Substitutions in a nanobody against a histidine phosphatase family protein

The target was a histidine phosphatase family protein from Phycisphaerales.

Target sequence: MAESIMAKPEHINVLIIRSGQSEWDITGRLVGQADLPLCEQAKKDLVETSALLDGAELSSILHAPDQCSKATADAYARVTGAKAKAVEDLADIDLGLWEGLRNEDLEEKAPKAYRGWRENPASVIVPEGESLLDASDRISVALAKALDKLRAPDPGVGVVLRPMAYGLIRCWLTGRPVNELWEVMEGPAAEWHELSRAKLRQTREVSRIGS

Starting nanobody, numbered sequentially along the chain: QVQLQESGGGLVAAGGSLRLSCAASGNNIRLFAVGWYRQAPGKERELVASINFNSAEEYADSVKGRFTISRDNAKNTVYLAMASLKPEDTAVYYCAAGRLYFDYGGGRIEPDKDYWGQGTQVTVSS

Structure prediction before any mutation:
């Protein structure tokens, strides 16, 4: 018989995608889980970047549940032949009472919290929202579970996330601390990464222990 | 991280052919934008050919129609098939890779040149 049992690939290839922007993204308002449509520029950007992906091989595209992420995932699914699937717990950080505020508004209303947000965001308590660490755990566990459930993840899986979730996942992928979020979330619109199944299992095990 | 090793260089007569190989290890080559570069004595290193997301190929004008870039993901290798070689093609040829990415508004894919092979000499005699 075969020398060994046919093993699943040790690694899953993921294309990590920052969703197209909403009007709040481009006008400097905190979005969190507010569910807004793509801005007009983002629609144009998706047409251009879809041409780059035409013929690229993706088996599926997982996406956050909001309008921007769905529209982005649907556009790329059309040109790659992948099926798009919403994953509810990939939703962006819950920014609670801060959603819709401009950075100027937050600085005026809560200058000490705003300074913490800018300089040490992992330490900030968002009123009626999530901490960065809690959002990071929720999103990375959700992604790990969704990837592990895919029957045929080859040749690669797209993952469409809102900007802060995108940054938190990039921190998780690269081992950078979540306090570096503001820099990390400025990454490219889409970038290939490789994930080991060991990392997926470890992420799920740490979540169970820590809860 | 990816390690690249070129092979297939050598001495060839004008009008001849060579195929260069760029074998990757330590990572999957399909996750990277890959380009072939060359540097002749006294000249700047120049891009010769590159391959993108949808396997579309780009070539320098000086080699268009004579050179073909290709990728074999099963062998984790990128090739440069060179035909109708001229003395002007004499150079050290380098394989380079950068993480495959794109950005909004800037929608091109080019190697970031983060990883380089050691180079392989191609010499075309008249």
């Amino acid at each position: 018989m075969a020398e060994s049992i046919m093993a699943k690939p040790e690694h899953i290839n993921v294309l990590i995608i920052r969703s197209g922007q909403s009007e709040w993204d481009i006008t400097g308002r905190l979005v969190g889980q507010a569910d807004l449509p793509l801005c007009e520029q983002a629609k144009k950007d998706l047409v251009e970047t879809s041409a780059l992906l035409d013929g690229a091989e993706l088996s599926s595209i997982l996406h956050a549940p909001d309008q921007c992420s769905k529209a982005t995932a649907d556009a790329y699914a059309r040109v790659t032949g992948a099926k798009a699937k919403a994953v509810e717990d990939l939703a962006d950080i819950d920014l609670g009472l801060w959603e819709g505020l401009r950075n100027e508004d937050l600085e005026e209303k809560a200058p000490k919290a705003y300074r913490g947000w800018r300089e040490n965001p992992a330490s900030v308590i968002v009123p009626e929202g999530e901490s960065l660490l809690d959002a990071s755990d929720r999103i990375s566990v959700a992604l790990a579970k969704a990837l592990d459930k895919l029957r045929a993840p080859d040749p690669g899986v797209g993952v469409v996330l809102r900007p802060m979730a995108y940054g938190l996942i990039r921190c998780w992928l690269t081992g950078r601390p979540v306090n570096e979020l503001w820099e990390v979330m400025e990454g490219p619109a889409a970038e290939w990464h490789e994930l080991s199944r060991a990392k997926l299992r470890q992420t799920r095990e740490v979540s169970r222990i820590g809860s | 991280q990816v390690q690249l090793q070129e092979s297939g260089g050598g001495l060839v007569a004008a009008g001849g052919s060579l195929r260069l190989s760029c074998a990757a290890s330590g990572n999957n080559i399909r996750l990277f934008a890959v380009g072939w570069y060359r540097q002749a004595p006294g000249k700047e290193r120049e891009l010769v050919a590159s391959i993108n997301f949808n396997s579309a190929e780009e070539y320098a004008d000086s080699v268009k129609g004579r050179f073909t870039i290709s990728r074999d993901n099963a062998k984790n290798t990128v090739y440069l098939a060179m035909a109708s070689l001229k003395p002007e093609d004499t150079a050290v040829y380098y394989c380079a890779a950068g993480r495959l990415y794109f950005d909004y508004g800037g929608g091109r894919i080019e190697p970031d040149k983060d990883y380089w092979g050691q180079g392989t000499q191609v010499t075309v005699s008249s």

All structures and outcomes here were predicted by computation, and none was measured.

1. The first mutant was L31→F/F53→Y. In the nanobody, L31 of CDR1 lay against target N13 and W192, while F53 of CDR2 touched target L53 and the same tryptophan. Predicted binding was greatly reduced, and the mutant could not be placed reliably on the target. Either the extra bulk at 31 or the new hydroxyl at 53 might have disturbed the packing around W192.

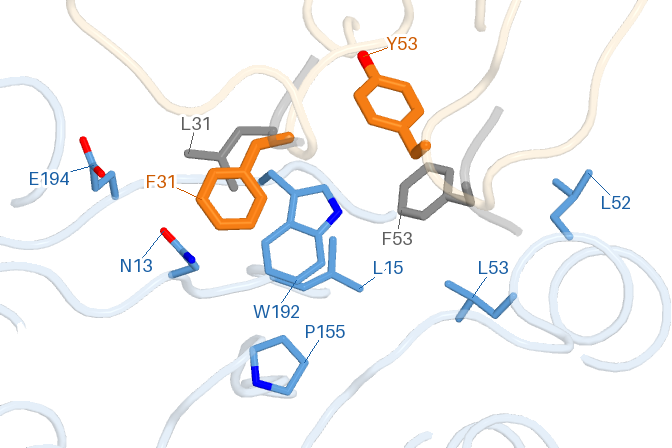
L31→F/F53→Y laid onto the parent's pose near target N13, L53 and W192, with old side chains in gray, new ones in orange and target residues in blue. Throughout, dashed lines are the polar contacts of just the one model drawn; some don't hold up in repeat predictions, and the text doesn't count them.

2. R30→T/F53→V/D103→I changed all three binding loops. R30 had rested on target P155, and F53 on target L53 and W192. D103 in CDR3 had formed a salt bridge with target R18, touched P188 and hydrogen-bonded to the A189 backbone. The mutant ranked far lower, with no dependable binding geometry. Losing an aromatic ring and a carboxylate could both have been costly, but the individual effects were not separable.

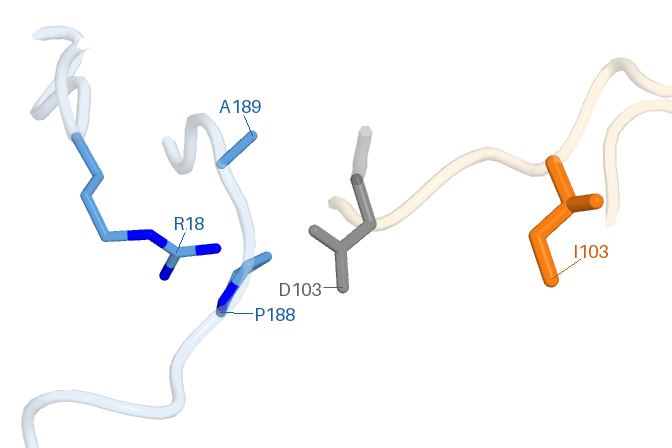
D103→I superimposed on the parent's pose beside target R18, P188 and A189.

3. Both substitutions in F102→M/G107→L fell in CDR3. F102 sat among target T49, L52, L53, Y76, A189 and A190, its backbone hydrogen-bonded to those of the two alanines, whereas G107 only grazed target E48 and L52. The modelled interaction became much weaker, and no convincing complex emerged. Flexible methionine may have replaced the ring poorly, or leucine may have restricted a turn that relied on glycine.

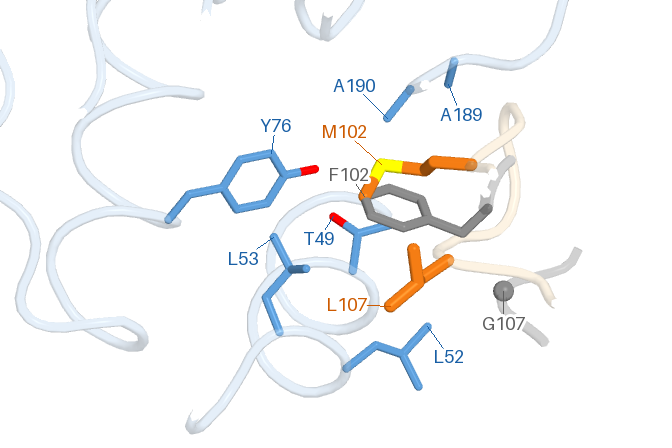
F102→M/G107→L with target T49, L52, L53, Y76, A189 and A190.

4. F102→I, on its own, exchanged the ring lying between the target's L52 helix and A190 strand for a smaller, branched side chain. The result was a large predicted loss. The nanobody's position became uncertain, suggesting that hydrophobic character at 102 was not sufficient with the loop as it then stood.

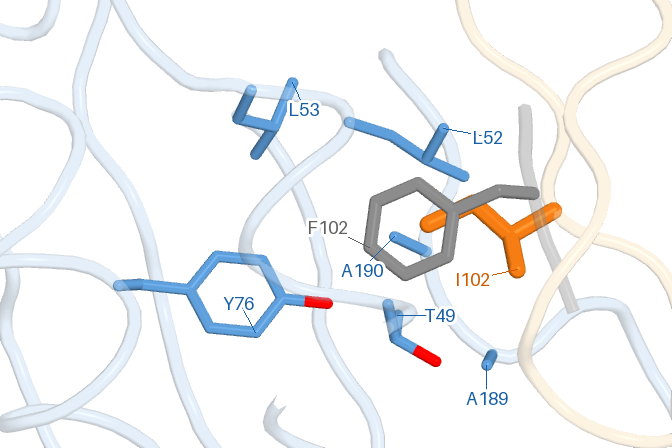
F102→I amid target L52, L53, Y76 and A190.

5. L31→F enlarged the CDR1 residue that touched target N13 and W192. Predicted binding improved, and this mutant became the parent sequence. F31 kept the same partners, so the gain probably came from a broad, flat ring covering that surface better than leucine. It also pointed to F53→Y as the damaging substitution in mutant 1, which differed from this one only by the tyrosine hydroxyl.

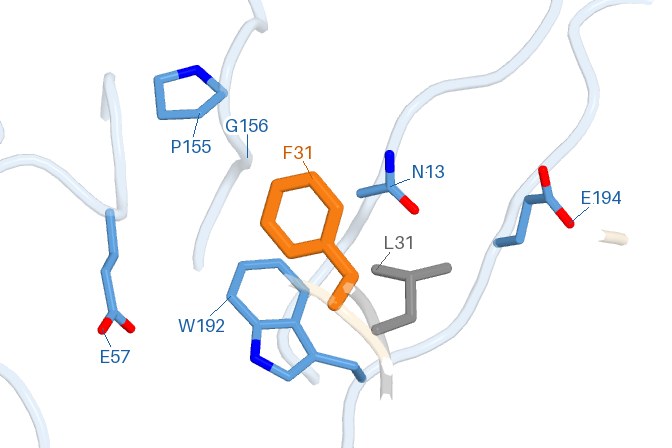
L31→F with target N13, P155, G156 and W192.

6. N27→R/F53→T/Y104→L was made on the new parent. N27 in CDR1 had hydrogen-bonded to target E194, F53 had covered target L53 and W192, and Y104 in CDR3 had leaned on target D45, T49 and A189. Predicted binding fell sharply, leaving no trustworthy model of the contacts. The removal of two interface rings was a plausible cause, although the arginine could also have contributed.

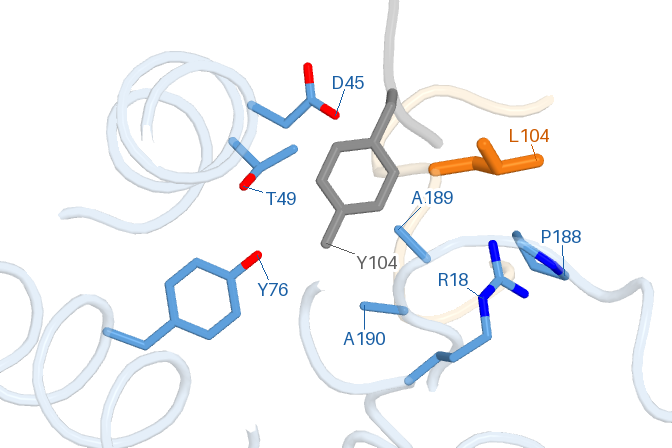
Y104→L overlaid on the parent's pose near target D45, T49 and A189.

7. F102→I was tried again, now with F31 present. The phenylalanine at 102 still contacted target T49, L52, L53, A189 and A190. This mutant ranked far below the parent sequence and had no well-defined docking arrangement. Evidently the larger residue in CDR1 was not enough to make isoleucine acceptable in CDR3.

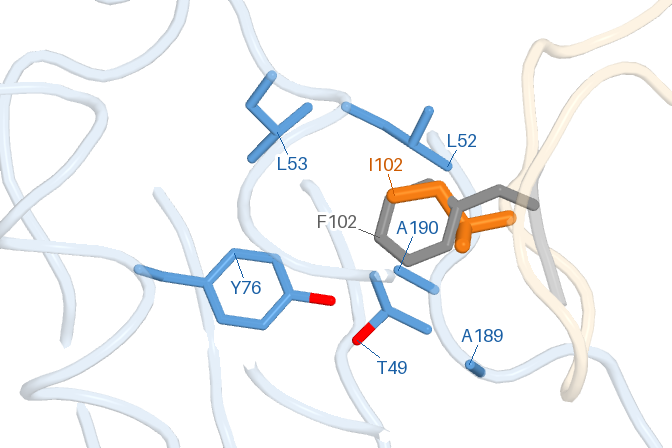
F102→I surrounded by target T49, L52, L53 and A189.

8. In F31→Y/N54→G/F102→Y, two rings acquired hydroxyls and a CDR2 side chain was removed. F31 had touched target N13 and W192, N54 had touched target L52, and F102 had occupied the patch around target L53 and A190. A large predicted loss followed, without a credible pose. Burying an unpaired hydroxyl is expensive and may have mattered at either ring, but no single substitution could be blamed.

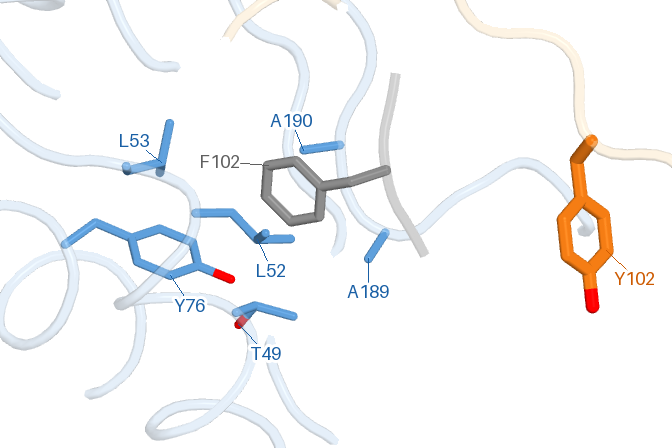
F102→Y placed on the parent's pose among target L52, L53, Y76 and A190.

9. A33→N altered a CDR1 residue that had no persistent contact with the target. The modelled interaction weakened greatly, and the complex was no longer predicted with confidence. Target contacts did not explain this; a larger, polar side chain may have disturbed the way the nanobody supported its own loops.

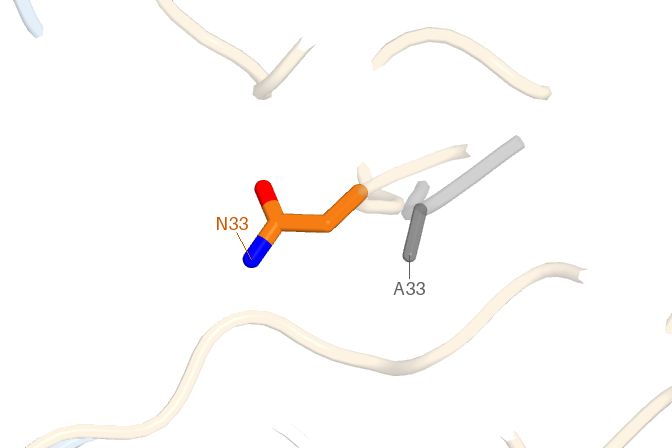
A33→N, with no target residue close enough to be drawn.

10. S55→G/L100→A/F102→I combined one CDR2 substitution with two in CDR3. S55 had no stable target partner, L100 met target W192 through both its side chain and a backbone hydrogen bond, and F102 bridged the target's L52 helix and A190 strand. The mutant ranked higher and was carried forward as the parent sequence. A100 kept only the backbone bond to W192, while I102 touched target L52, L53 and A190 and preserved the backbone bonds to A189 and A190. Nanobody R30, F31 and F32 gained contacts with target E57, G156 and E194, respectively, and D103 lost its salt bridge to target R18. Since F102→I alone had twice given a large predicted loss, its effect depended on A100, G55 or both. Perhaps trimming residue 100 let the nanobody settle into a position that suited isoleucine.

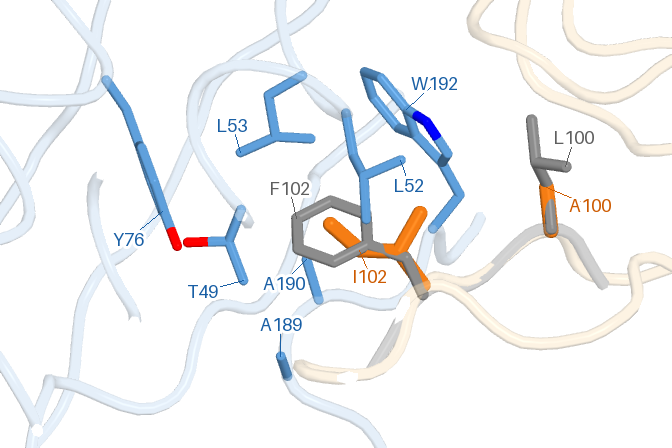
L100→A/F102→I with target L52, L53, A189, A190 and W192.

11. A100→L/D103→M/G105→T restored leucine at 100 and changed two more CDR3 residues. A100 had been paired with the backbone of target W192, D103 had touched target P188, and G105 had made no lasting contact. Predicted binding was severely reduced, and the binding mode was unresolved. This fitted the idea that L100 and I102 were a poor pair, though the other two substitutions left it unproven.

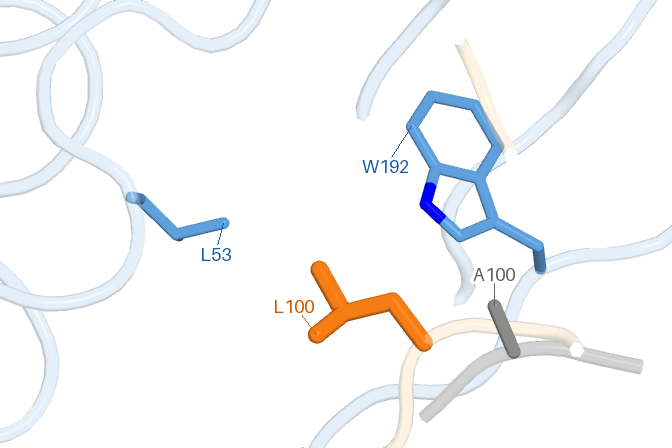
A100→L next to target L53 and W192.

12. F31→Y/F53→L changed the two nanobody rings that contacted target W192. F31 also reached target N13, P155 and G156, and F53 reached target L53 and A56. The mutant ranked much lower and yielded no reliable structure of the complex. Together with mutant 1, this suggested a preference for phenylalanine at 53, but the hydroxyl at 31 was an equally possible culprit here.

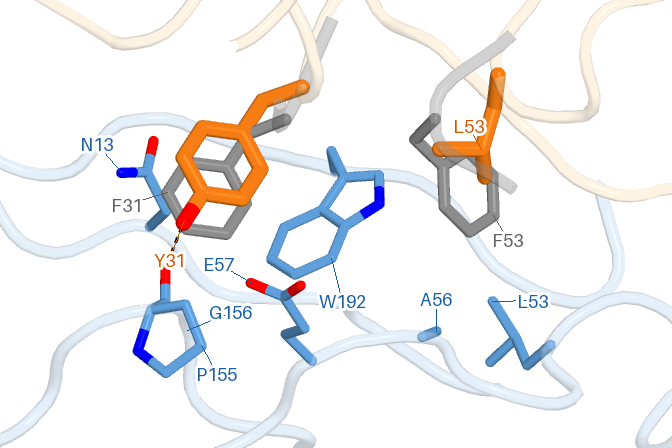
F31→Y/F53→L with target N13, L53, A56, P155 and W192.

13. N28→D/R108→Y replaced residues in CDR1 and CDR3, neither of which consistently touched the target. There was a predicted gain, and both substitutions entered the parent sequence. The new side chains made no steady target contact either, but the G106 backbone gained a hydrogen bond to target E48, while F32 lost its contact with target E194. The effect was presumably indirect, through loop shape or a lower net charge, and could not be assigned to either substitution.

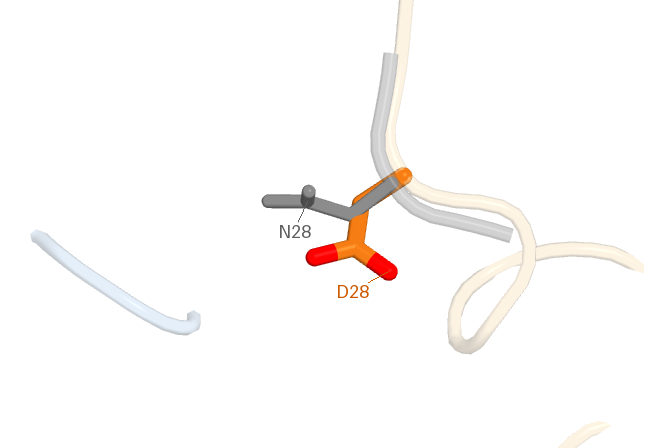
N28→D, with no target residue within drawing range.

14. D103→S/G107→I shortened one CDR3 residue and enlarged another. D103 had lain against target P188 and hydrogen-bonded to the A189 backbone, while G107 had no regular partner. The modelled interaction was much weaker. S103 merely brushed target T49, and I107 found no stable contact. Y104 also lost target D45, and the bond from G106 to target E48 disappeared, suggesting that one or both substitutions had shifted this whole stretch of the loop.

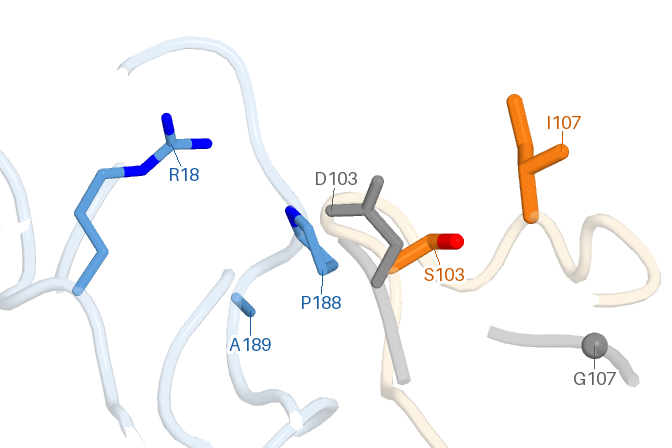
D103→S/G107→I with target R18, P188 and A189.

15. N54→I replaced a CDR2 amide that, in this parent, hydrogen-bonded to the backbone of target L52. Predicted binding dropped steeply. Isoleucine still touched L52, but its side chain could not make that bond. Although N27 gained a contact with target E194, D103 lost target P188 and A189, and Y104 lost target D45. The asparagine's directional bond may therefore have helped to align the nanobody, with consequences as far away as CDR3.

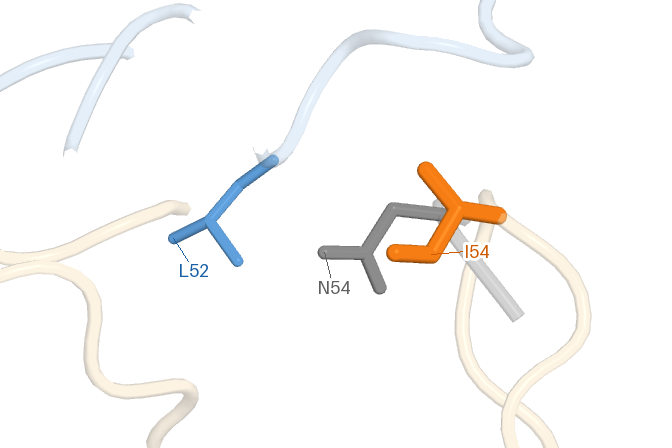
N54→I beside target L52.

16. R99→Y changed a CDR3 arginine that lay along target E191, W192 and H193. This single substitution brought a large predicted loss, and no clear bound orientation remained. A long, flexible, positive side chain probably suited the strand around acidic E191 better than a rigid ring, even though the parent model showed no salt bridge there.

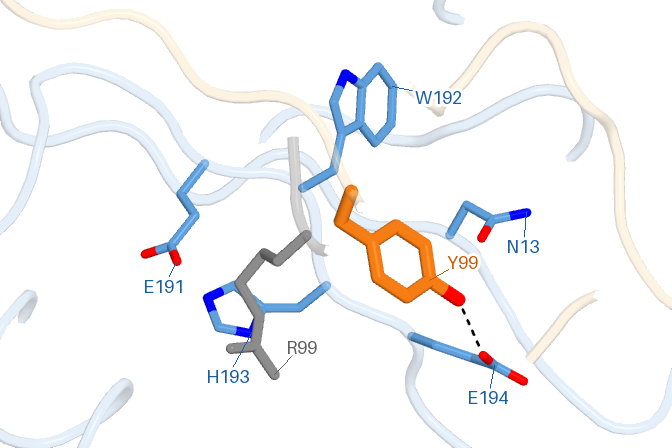
R99→Y alongside target E191, W192 and H193.

17. F53→D/I102→M altered two nanobody residues that shared target L53. F53 also touched target A56 and W192, and I102 touched target T49, L52 and A190. The mutant fell far down the ranking and could not be docked with any certainty. A carboxylate on this nonpolar surface would be costly to strip of water, and methionine may have added to the loss, but neither was tested alone.

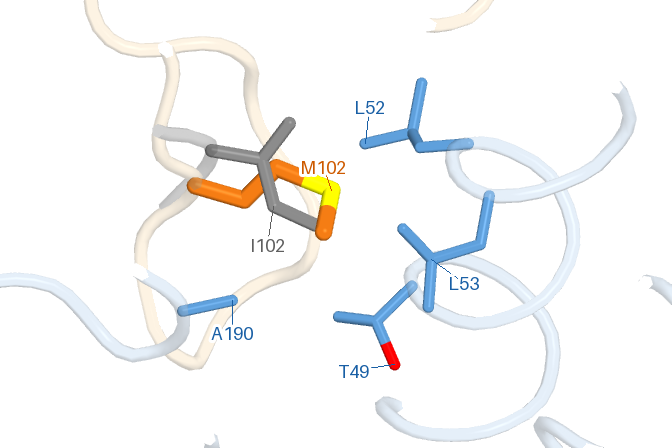
I102→M among target T49, L52, L53 and A190.

18. I102→L/Y104→Q changed the branching of the residue against target T49, L52, L53 and A190, and replaced the ring against target D45, T49 and A189. Predicted binding was reduced. L102 kept the backbone bonds and most of the packing, though not T49, while Q104 had no steady partner. D103 and G106 lost their target contacts, and nanobody N73 gained a hydrogen bond to target E57. The tyrosine may have been holding this part of CDR3 in place, although an effect of leucine could not be excluded.

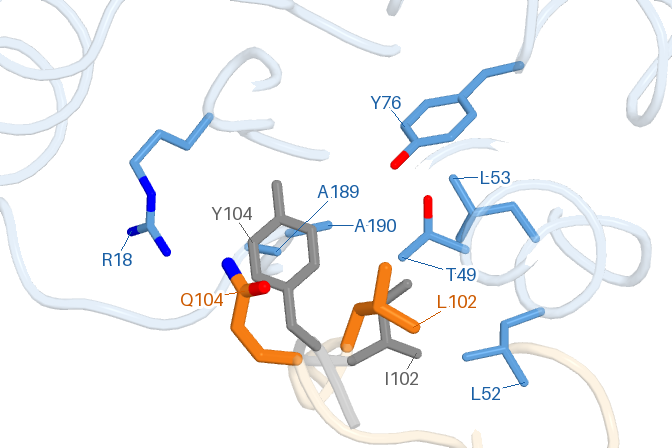
I102→L/Y104→Q with target T49, L52, L53, A189 and A190.

The best design overall was mutant 13, which carried N28→D/L31→F/S55→G/L100→A/F102→I/R108→Y. It ranked far higher than the starting nanobody, and its interface was predicted with confidence.

Final sequence: QVQLQESGGGLVAAGGSLRLSCAASGNDIRFFAVGWYRQAPGKERELVASINFNGAEEYADSVKGRFTISRDNAKNTVYLAMASLKPEDTAVYYCAAGRAYIDYGGGYIEPDKDYWGQGTQVTVSS

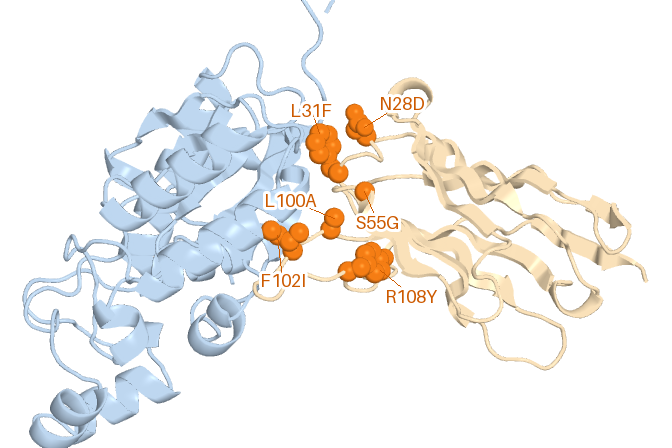
The whole final complex, with the target in pale blue, the nanobody in pale orange and the side chains that differ from the start as orange spheres.

Against this target, the predictions favored a CDR3 whose backbone paired with the target strand, through nanobody residue 100 to W192 and residue 102 to A189 and A190. Position 102 also supplied a hydrophobic side chain to target L52 and L53. Phenylalanine served alongside L100, whereas isoleucine was favored only in the company of A100 and G55, so these positions were best judged together. Around target W192, the preferred nanobody residues were phenylalanines at 31 and 53 and arginine at 99.

Beside that core, the models favored nanobody N54 for its hydrogen bond to the target L52 backbone, and the best design kept D103 against target P188 and A189, and Y104 against target D45 and T49. The salt bridge to target R18 appeared dispensable. Acidic target residues found polar partners in the final model: E57 paired with nanobody R30, E194 with Q1 and N27, and E48 with the backbones of G105 and G106.

The predictions argued most directly against tyrosine at nanobody positions 53 or 99, isoleucine at 54, asparagine at 33, and F102→I on its own. Tyrosine at 31, smaller or charged residues at 53, methionine or tyrosine at 102, and replacements of D103, Y104 or G107 also looked unfavorable, but that evidence came only from mutants with several substitutions.